An arginine on an exposed strand, beside a patch of hydrophobic side chains, marks this site on a mannose-6-phosphate isomerase-like protein of the cupin superfamily. The binder is a nanobody, numbered sequentially along its chain. All structures and binding outcomes here are computed, not measured.

Target: MGERFQVKRIQVKPRAKLSVQLHRHRAEHWVVVQGVAEVLNGDKTMTLLENESTYIPIGAKHALSNPSDTELLEIIEVQTGSYLGEDDIVRFEDDYGRV

Starting nanobody: QVQLVESGGGPVEAGGSLRLSCAASGRTSSTIIMAWFRQAPGKEREFLSVLVLGVTPISIADSVKGRFTMSRDPAKITVYLQMNGLKPEDTAVYYCAALQLGNEEETEQTLKFDDWGQGTQVTVSS

Predicted complex (target, then binder):
């Protein structure tokens, strides 16, 4: 039985992208602490600036990319849910790169 | 390396409100993350809310969404948990926790809250 929360720091280099994914048992809270994020959250796409955040519900497709040519993107991700194992991930190979 | 002191707990009747505070002191980095947790007897510690200092938006757990609100004192490293509409199931020890971001360059890094307060008891009578 694991904890019901986990915090990660995620750094995304200029022009880099993380894969489109979803999680079956956890939600995520993303807070931008440096740079600019382009975010897919379910059916919505949005741009998050420093000090902005978004909530990603359980089961929602999401993706994170750094549109800057020069600046690092850094976010804090708080995971909450009944199961936080690293194997709780469904990755999608389209749009934001291959896993 | 951050000392945390919670206050504001105590007995309260169902439907009532309490405001907890957590004051941080000691050595801090440029970025600090503070969070509220609670632990009811015989249960696992439950995440309630998190705030990154310098950022207004706050994440809050679904179980208390709409009733609990986290905020900060803009002049100090002090965070608050405003608890409204309290229920007997909210009875627990409430903890403040903190972690500080380092300068590590990693694509993805799991962080742990290393600094915890002693906790403040909230007891909700029916």
């Amino acid at each position: 039985m694991g904890e019901r929360f986990q915090v990660k720091r995620i750094q995304v280099k200029p022009r880099a992208k993380l894969s489109v994914q979803l999680h079956r048992h956890r939600a995520e809270h993303w807070v931008v602490v440096q740079g600019v994020a382009e975010v897919l959250n379910g059916d919505k796409t949005m741009t998050l600036l420093e000090n902005e955040s978004t909530y990603i519900p359980i089961g929602a497709k999401h993706a994170l990319s750094n549109p800057s040519d020069t600046e690092l993107l850094e976010i804090i991700e708080v995971q909450t849910g009944s199961y936080l194992g690293e194997d709780d991930i469904v990755r999608f190979e389209d749009d934001y790169g291959r896993v | 390396q951050v000392q945390l002191v919670e206050s504001g707990g105590g007995p309260v009747e169902a439907g009532g409100s309490l405001r907890l505070s957590c004051a941080a002191s000691g050595r801090t980095s440029s970025t600090i993350i503070m969070a509220w947790f609670r632990q009811a007897p015989g249960k696992e510690r439950e995440f309630l809310s998190v705030l990154v200092l310098g950022v207004t938006p706050i994440s809050i757990a679904d179980s208390v969404k709409g009733r609990f609100t986290m905020s900060r004192d803009p002049a100090k490293i002090t965070v608050y948990l405003q608890m409204n509409g309290l229920k007997p199931e909210d009875t627990a020890v409430y903890y403040c926790a903190a972690l500080q971001l380092g300068n590590e360059e990693e694509t993805e890094q799991t962080l742990k809250f290393d600094d915890w307060g002693q906790g403040t008891q909230v007891t909700v009578s029916s």

Each mutant is compared with the baseline, the best design so far. The first carries V50L in CDR2, where Val50 packs on the target's Val78, and E106P in CDR3, where Glu106 makes a backbone hydrogen bond to the target's Gln11. Engineered into the baseline, the pair preserves predicted binding. Both new residues only graze those partners, so neither original contact seems indispensable. The baseline stays.

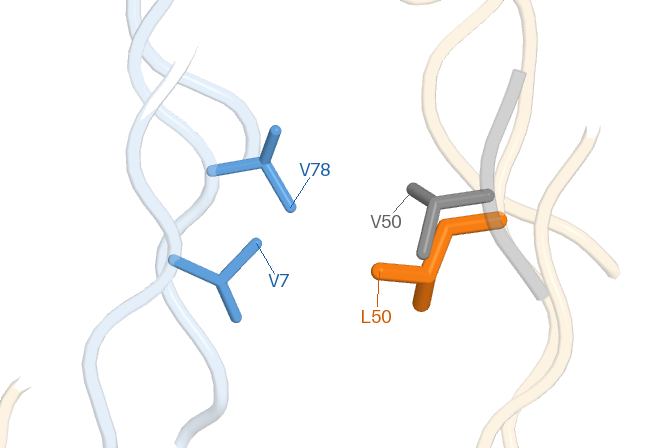
V50L near the target's Val7 and Val78, with the old side chain gray, the new one orange and target residues blue. In every panel, a dashed line is a polar contact in that particular model; the text counts only contacts that most of the models share.

Next come V55I, where CDR2 rests on the target's Val31 and Asn51, and L101M, where CDR3 rests on its Arg9 and Ile76. With both in place, the binder is predicted to match the baseline, which stays. Ile55 keeps only the Asn51 contact, while Met101 keeps both partners, as suits a flexible hydrophobic stand-in for leucine.

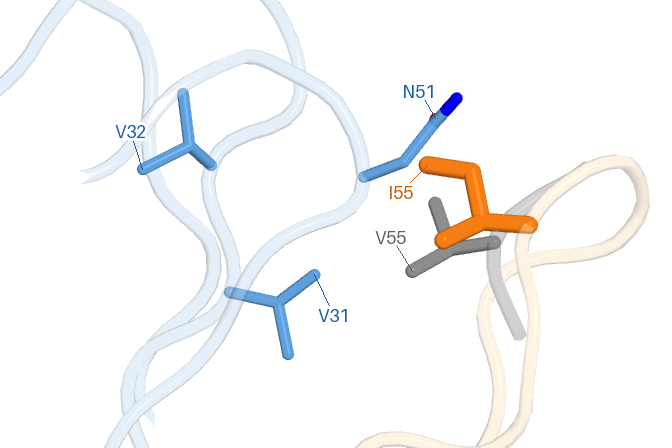
V55I with the target's Val31, Val32 and Asn51.

V50F, S59R and F113H replace residues that respectively touch the target's Val78, hydrogen-bond to its His29, and cover its Phe5 and Val7. Under these substitutions, predicted affinity goes down. No reliable pose emerges. Crowding in CDR2 or a more polar ring on the hydrophobic patch could be responsible.

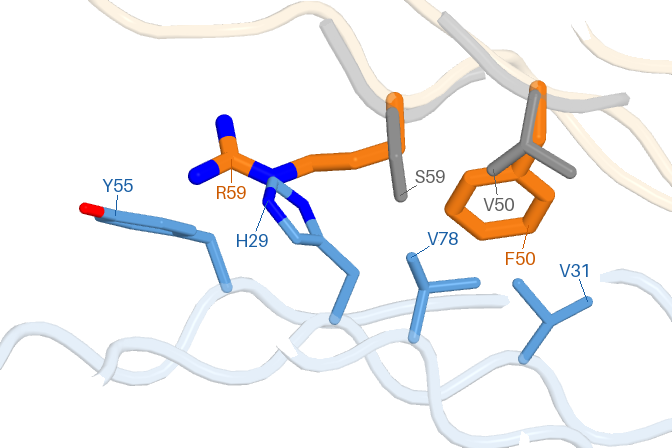
S59R and V50F laid onto the earlier pose, with the target's His29, Val31, Tyr55 and Val78.

I33K and L101G alter two residues packed on the target's Ile76, while S59D alters the partner of its His29. In comparison to the baseline, this mutant shows a large loss of predicted affinity. Its placement is uncertain, but trading hydrophobic cover for a charge and a gap is plausibly costly.

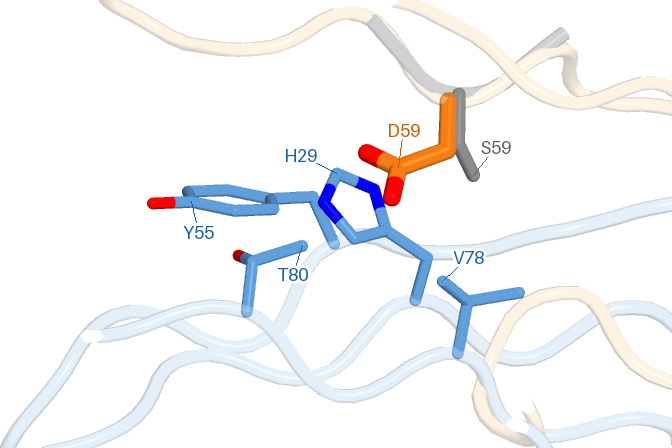
S59D laid onto the earlier pose, with the target's His29, Tyr55, Val78 and Thr80.

The binder's Gln109 pairs backbone to backbone with the target's Arg9. Should the binder carry Q109E alone, its affinity is expected to fall. An acid beside arginine looks sensible, and with no dependable pose the loss goes unexplained.

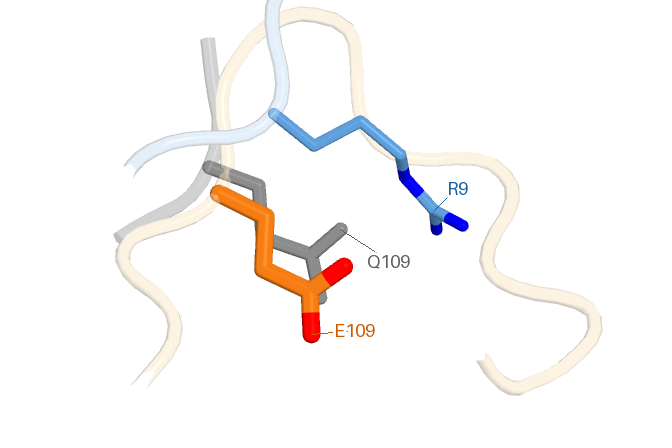
Q109E beside the target's Arg9.

Q109P changes the same backbone partner of the target's Arg9. What it does to modelled binding is weaken it. The pose is unresolved, though proline lacks the amide hydrogen that strand pairing often needs.

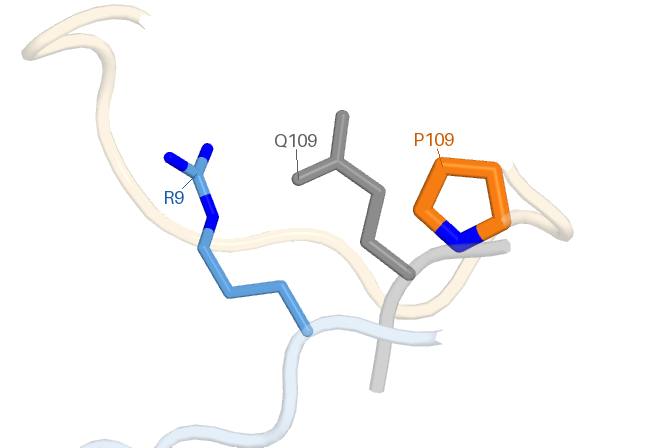
Q109P beside the target's Arg9.

G102P, E106Y and Q109E all fall in CDR3, at residues with backbone hydrogen bonds to the target's Arg9, Gln11 and Arg9, respectively. Engineered into the baseline, they loosen predicted binding. No trustworthy structure results, and Q109E already loses ground alone on this baseline, so the other two cannot be judged.

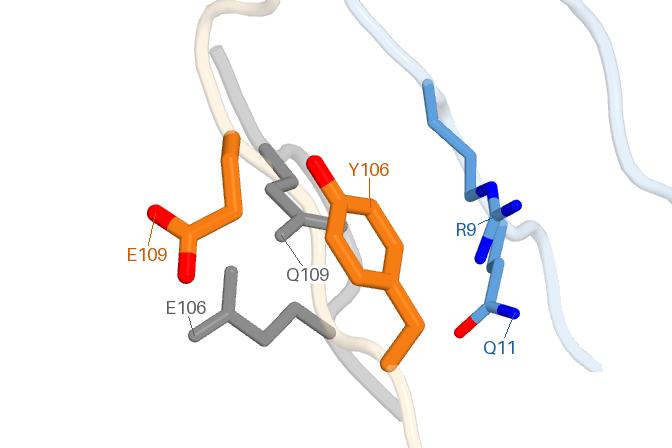
Q109E and E106Y with the target's Arg9 and Gln11.

L99F changes a CDR3 residue with no steady target contact. It comes with L111P, where Leu111 pairs with the backbone of the target's Val7 and packs on Val7 and Arg9. With these in place, the binder underperforms the baseline in prediction. The pose is uncertain; proline may interrupt the pairing, or phenylalanine may crowd the loop.

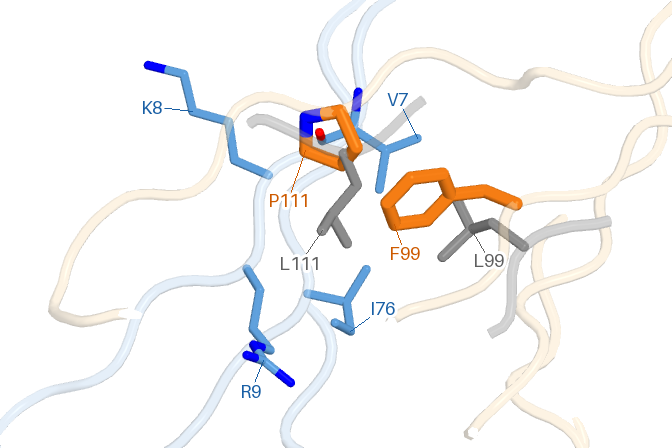
L111P and L99F with the target's Val7, Lys8, Arg9 and Ile76.

L99V alone shortens that same noncontacting residue. Under L99V, predicted affinity goes up, and this becomes the baseline. Val99 makes no steady contact either, but the binder's Glu108 no longer sits close to the target's like-charged Glu86. The effect may be indirect, through how CDR3 settles.

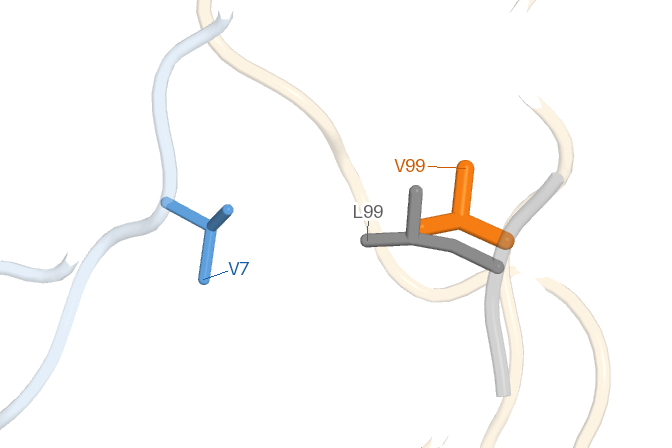
L99V near the target's Val7.

I33P replaces a CDR1 contact with the target's Ile76, while E106F and T107S replace residues hydrogen-bonded through backbone to its Gln11. In comparison to the baseline, the mutant shows a steep loss of predicted affinity. No convincing pose forms. Distortion of CDR1 or an aromatic ring at binder position 106 might contribute.

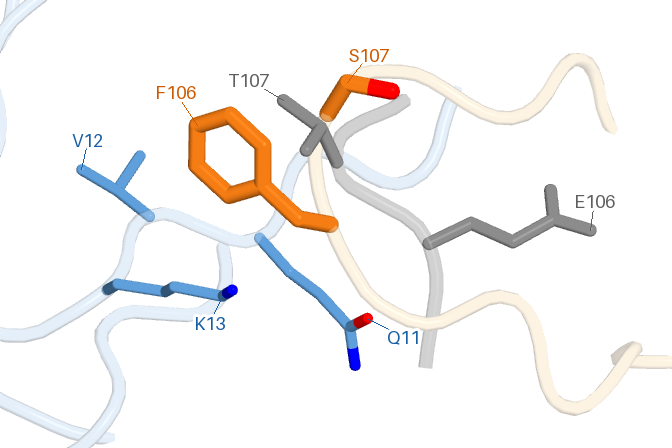
T107S and E106F with the target's Gln11, Val12 and Lys13.

G54N changes a CDR2 residue without steady contact, V55A trims its neighbor on the target's Val31 and Asn51, and Q109E revisits the partner of Arg9. Should the binder carry all three, its affinity is expected to rise, and they join the baseline. Asn54 gains a backbone hydrogen bond to Asn51, which Ala55 still touches, and the binder's Val52 and Leu53 now pack on the target's Val31 and Val33. Glu109 keeps its backbone pairing and adds a salt bridge to Arg9. Since Q109E alone was unfavorable earlier, any benefit apparently depends on the surrounding sequence.

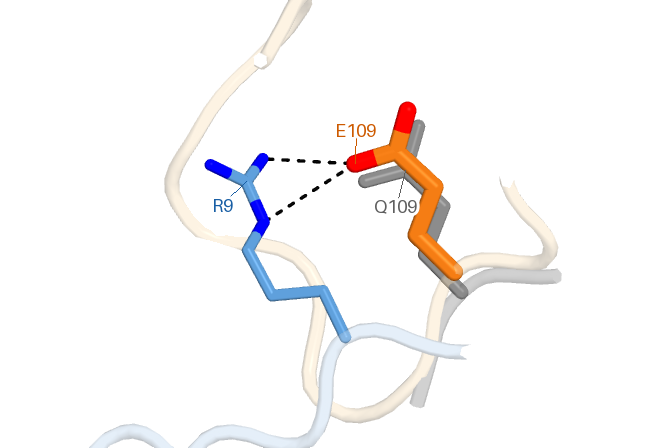
Q109E beside the target's Arg9.

A55L enlarges the residue on the target's Asn51, T56R changes a noncontacting neighbor, and F113L removes the ring over the target's Phe5 and Val7. What they do to predicted binding is weaken it sharply. Without a reliable pose the cause is open, though both mutants lacking the binder's Phe113 have fared poorly.

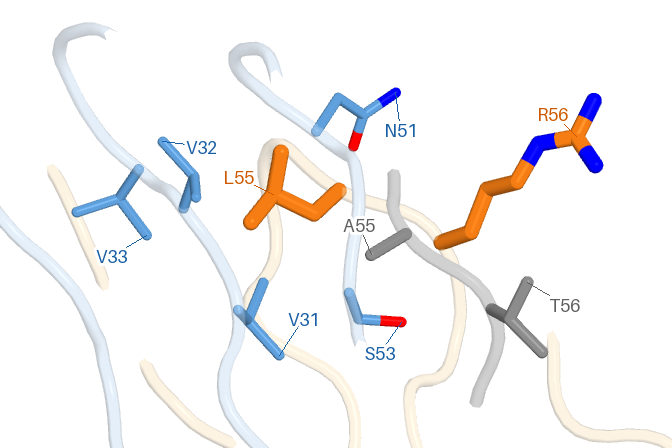
A55L and T56R with the target's Val31, Val32, Val33, Asn51 and Ser53.

L53I, L101E and T110V alter residues packed respectively on the target's Val33 and Asn51, its Arg9 and Ile76, and its Gln6. Engineered into the baseline, they greatly loosen predicted binding. Val110 keeps Gln6 and adds the target's Lys8, but Ile53 and Glu101 hold no steady contact, and the binder's Ile58 leaves the target's His29. Lost hydrophobic packing probably outweighs the addition.

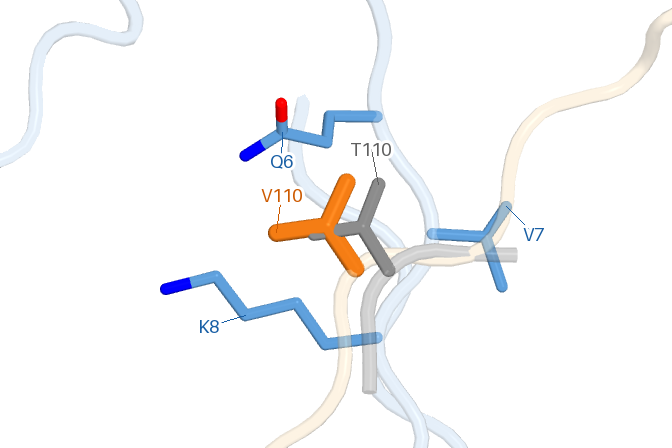
T110V with the target's Gln6, Val7 and Lys8.

A55G and L101P change the residues on the target's Asn51 and on its Arg9 and Ile76, while T107L changes a backbone partner of its Gln11. With these in place, the binder is predicted to underperform the baseline. Leu107 keeps the pairing and reaches the target's Lys13, but Gly55 and Pro101 only brush Asn51 and Arg9. Thinner packing is again a likely cause.

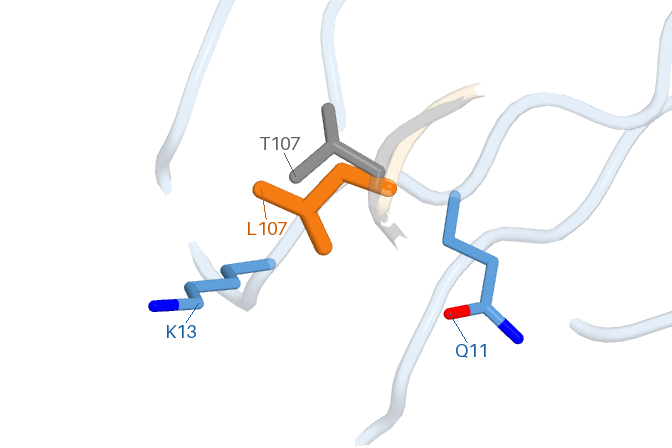
T107L with the target's Gln11 and Lys13.

L53I returns at the contact with the target's Val33 and Asn51, alongside T56L at a noncontacting position and L111Y, where leucine lies along the target's Val7, Lys8 and Arg9. Under this set, predicted affinity drops steeply. The pose is unsettled; tyrosine may be too large, or isoleucine's branching may disturb CDR2.

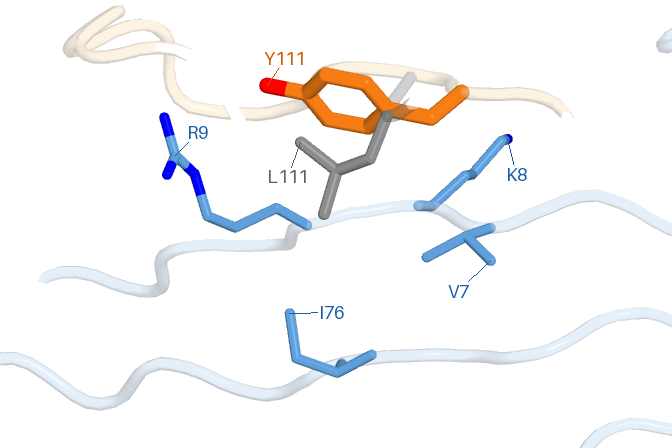
L111Y with the target's Val7, Lys8, Arg9 and Ile76.

E106Y now comes alone, replacing the glutamate with a backbone hydrogen bond to the target's Gln11. In comparison to the baseline, it shows a large loss of predicted affinity. Tyr106 packs on the target's Arg9 and Gln11 without that bond. Because proline was tolerated here earlier despite losing both bond and charge, aromatic bulk is the likelier problem.

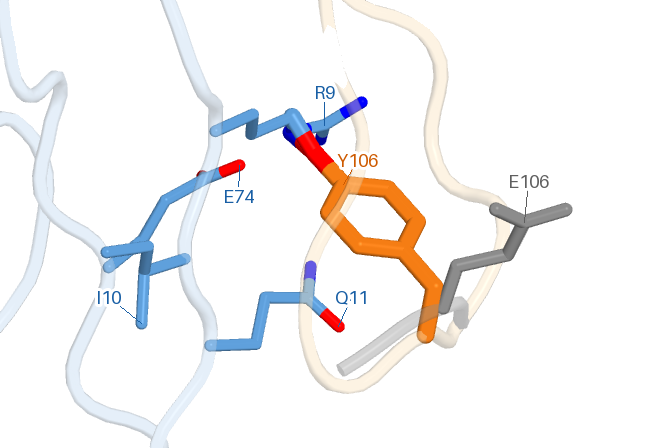
E106Y with the target's Arg9, Ile10, Gln11 and Glu74.

N54H replaces the CDR2 asparagine hydrogen-bonded through backbone to the target's Asn51. Should the binder carry it, affinity is expected to fall sharply. His54 hardly reaches Asn51, and the binder's Leu53 loses the target's Val33. Glycine and asparagine both suit tight turns, so histidine may reshape the loop.

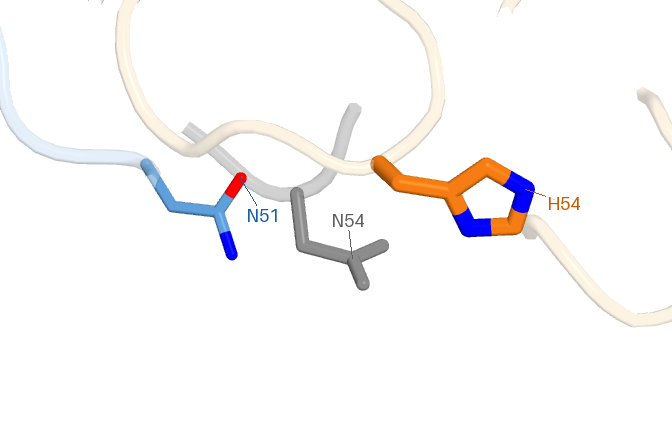
N54H beside the target's Asn51.

T31R changes a CDR1 residue with no steady contact, and G102P a glycine that by now only skims the target's Arg9. What the pair does to predicted binding is strengthen it greatly, making a new baseline. Arg31 forms a salt bridge with the target's Glu74, despite lying near the like-charged Arg9. Pro102 packs on Arg9 and makes a backbone hydrogen bond to it, perhaps stiffening CDR3. Their shares cannot be separated, and G102P also appeared in an unfavorable mutant earlier.

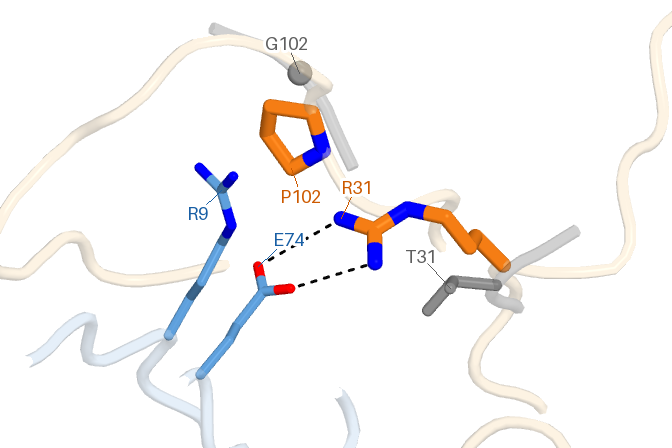
G102P and T31R with the target's Arg9 and Glu74.

T110S removes a methyl group from the CDR3 residue packed on the target's Gln6. Engineered into the baseline, it preserves predicted binding and is not carried forward. Ser110 only grazes the target's Gln6, Val7 and Lys8, suggesting that this packing matters little.

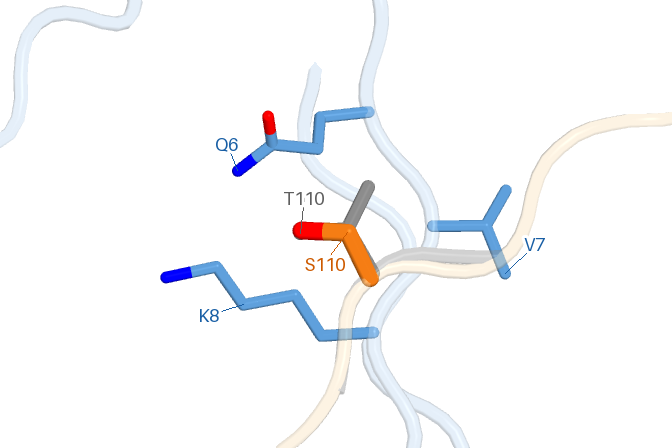
T110S with the target's Gln6, Val7 and Lys8.

The best design carries T31R, G54N, V55A, L99V, G102P and Q109E. Its interface is confidently modelled, and it is predicted to bind far better than the start.

Final nanobody: QVQLVESGGGPVEAGGSLRLSCAASGRTSSRIIMAWFRQAPGKEREFLSVLVLNATPISIADSVKGRFTMSRDPAKITVYLQMNGLKPEDTAVYYCAAVQLPNEEETEETLKFDDWGQGTQVTVSS

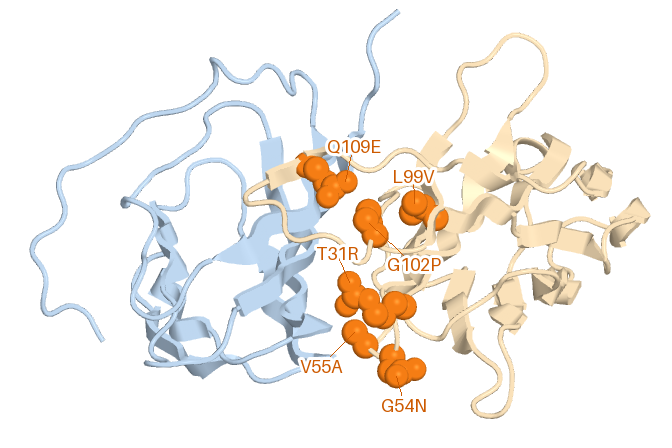
The final complex, with the target pale blue, the binder pale orange and side chains that differ from the start as orange spheres.

The predictions favor a CDR3 that pairs with the target's strand, using binder residues 107, 109 and 111 against Gln11, Arg9 and Val7. The target's Arg9 is the hub, met in the best design by Pro102, Glu104 and Glu109. Opposite charges add salt bridges: binder Glu109 to Arg9, Glu108 to Lys8 and Arg31 to Glu74.

They also favor hydrophobic cover: binder Phe37, Phe47 and Phe113 around the target's Phe5, and Ile33, Val52 and Leu101 on its Ile76, with methionine tolerated at 101. Binder Leu53, Asn54 and Ala55 suit the surface near the target's Val33 and Asn51, and valine is preferred to leucine at binder position 99. The clearest things to avoid in the binder are tyrosine at 106, histidine at 54 and proline at 109. Charges or gaps in the hydrophobic cover also look unfavorable, though that evidence comes only from combined substitutions.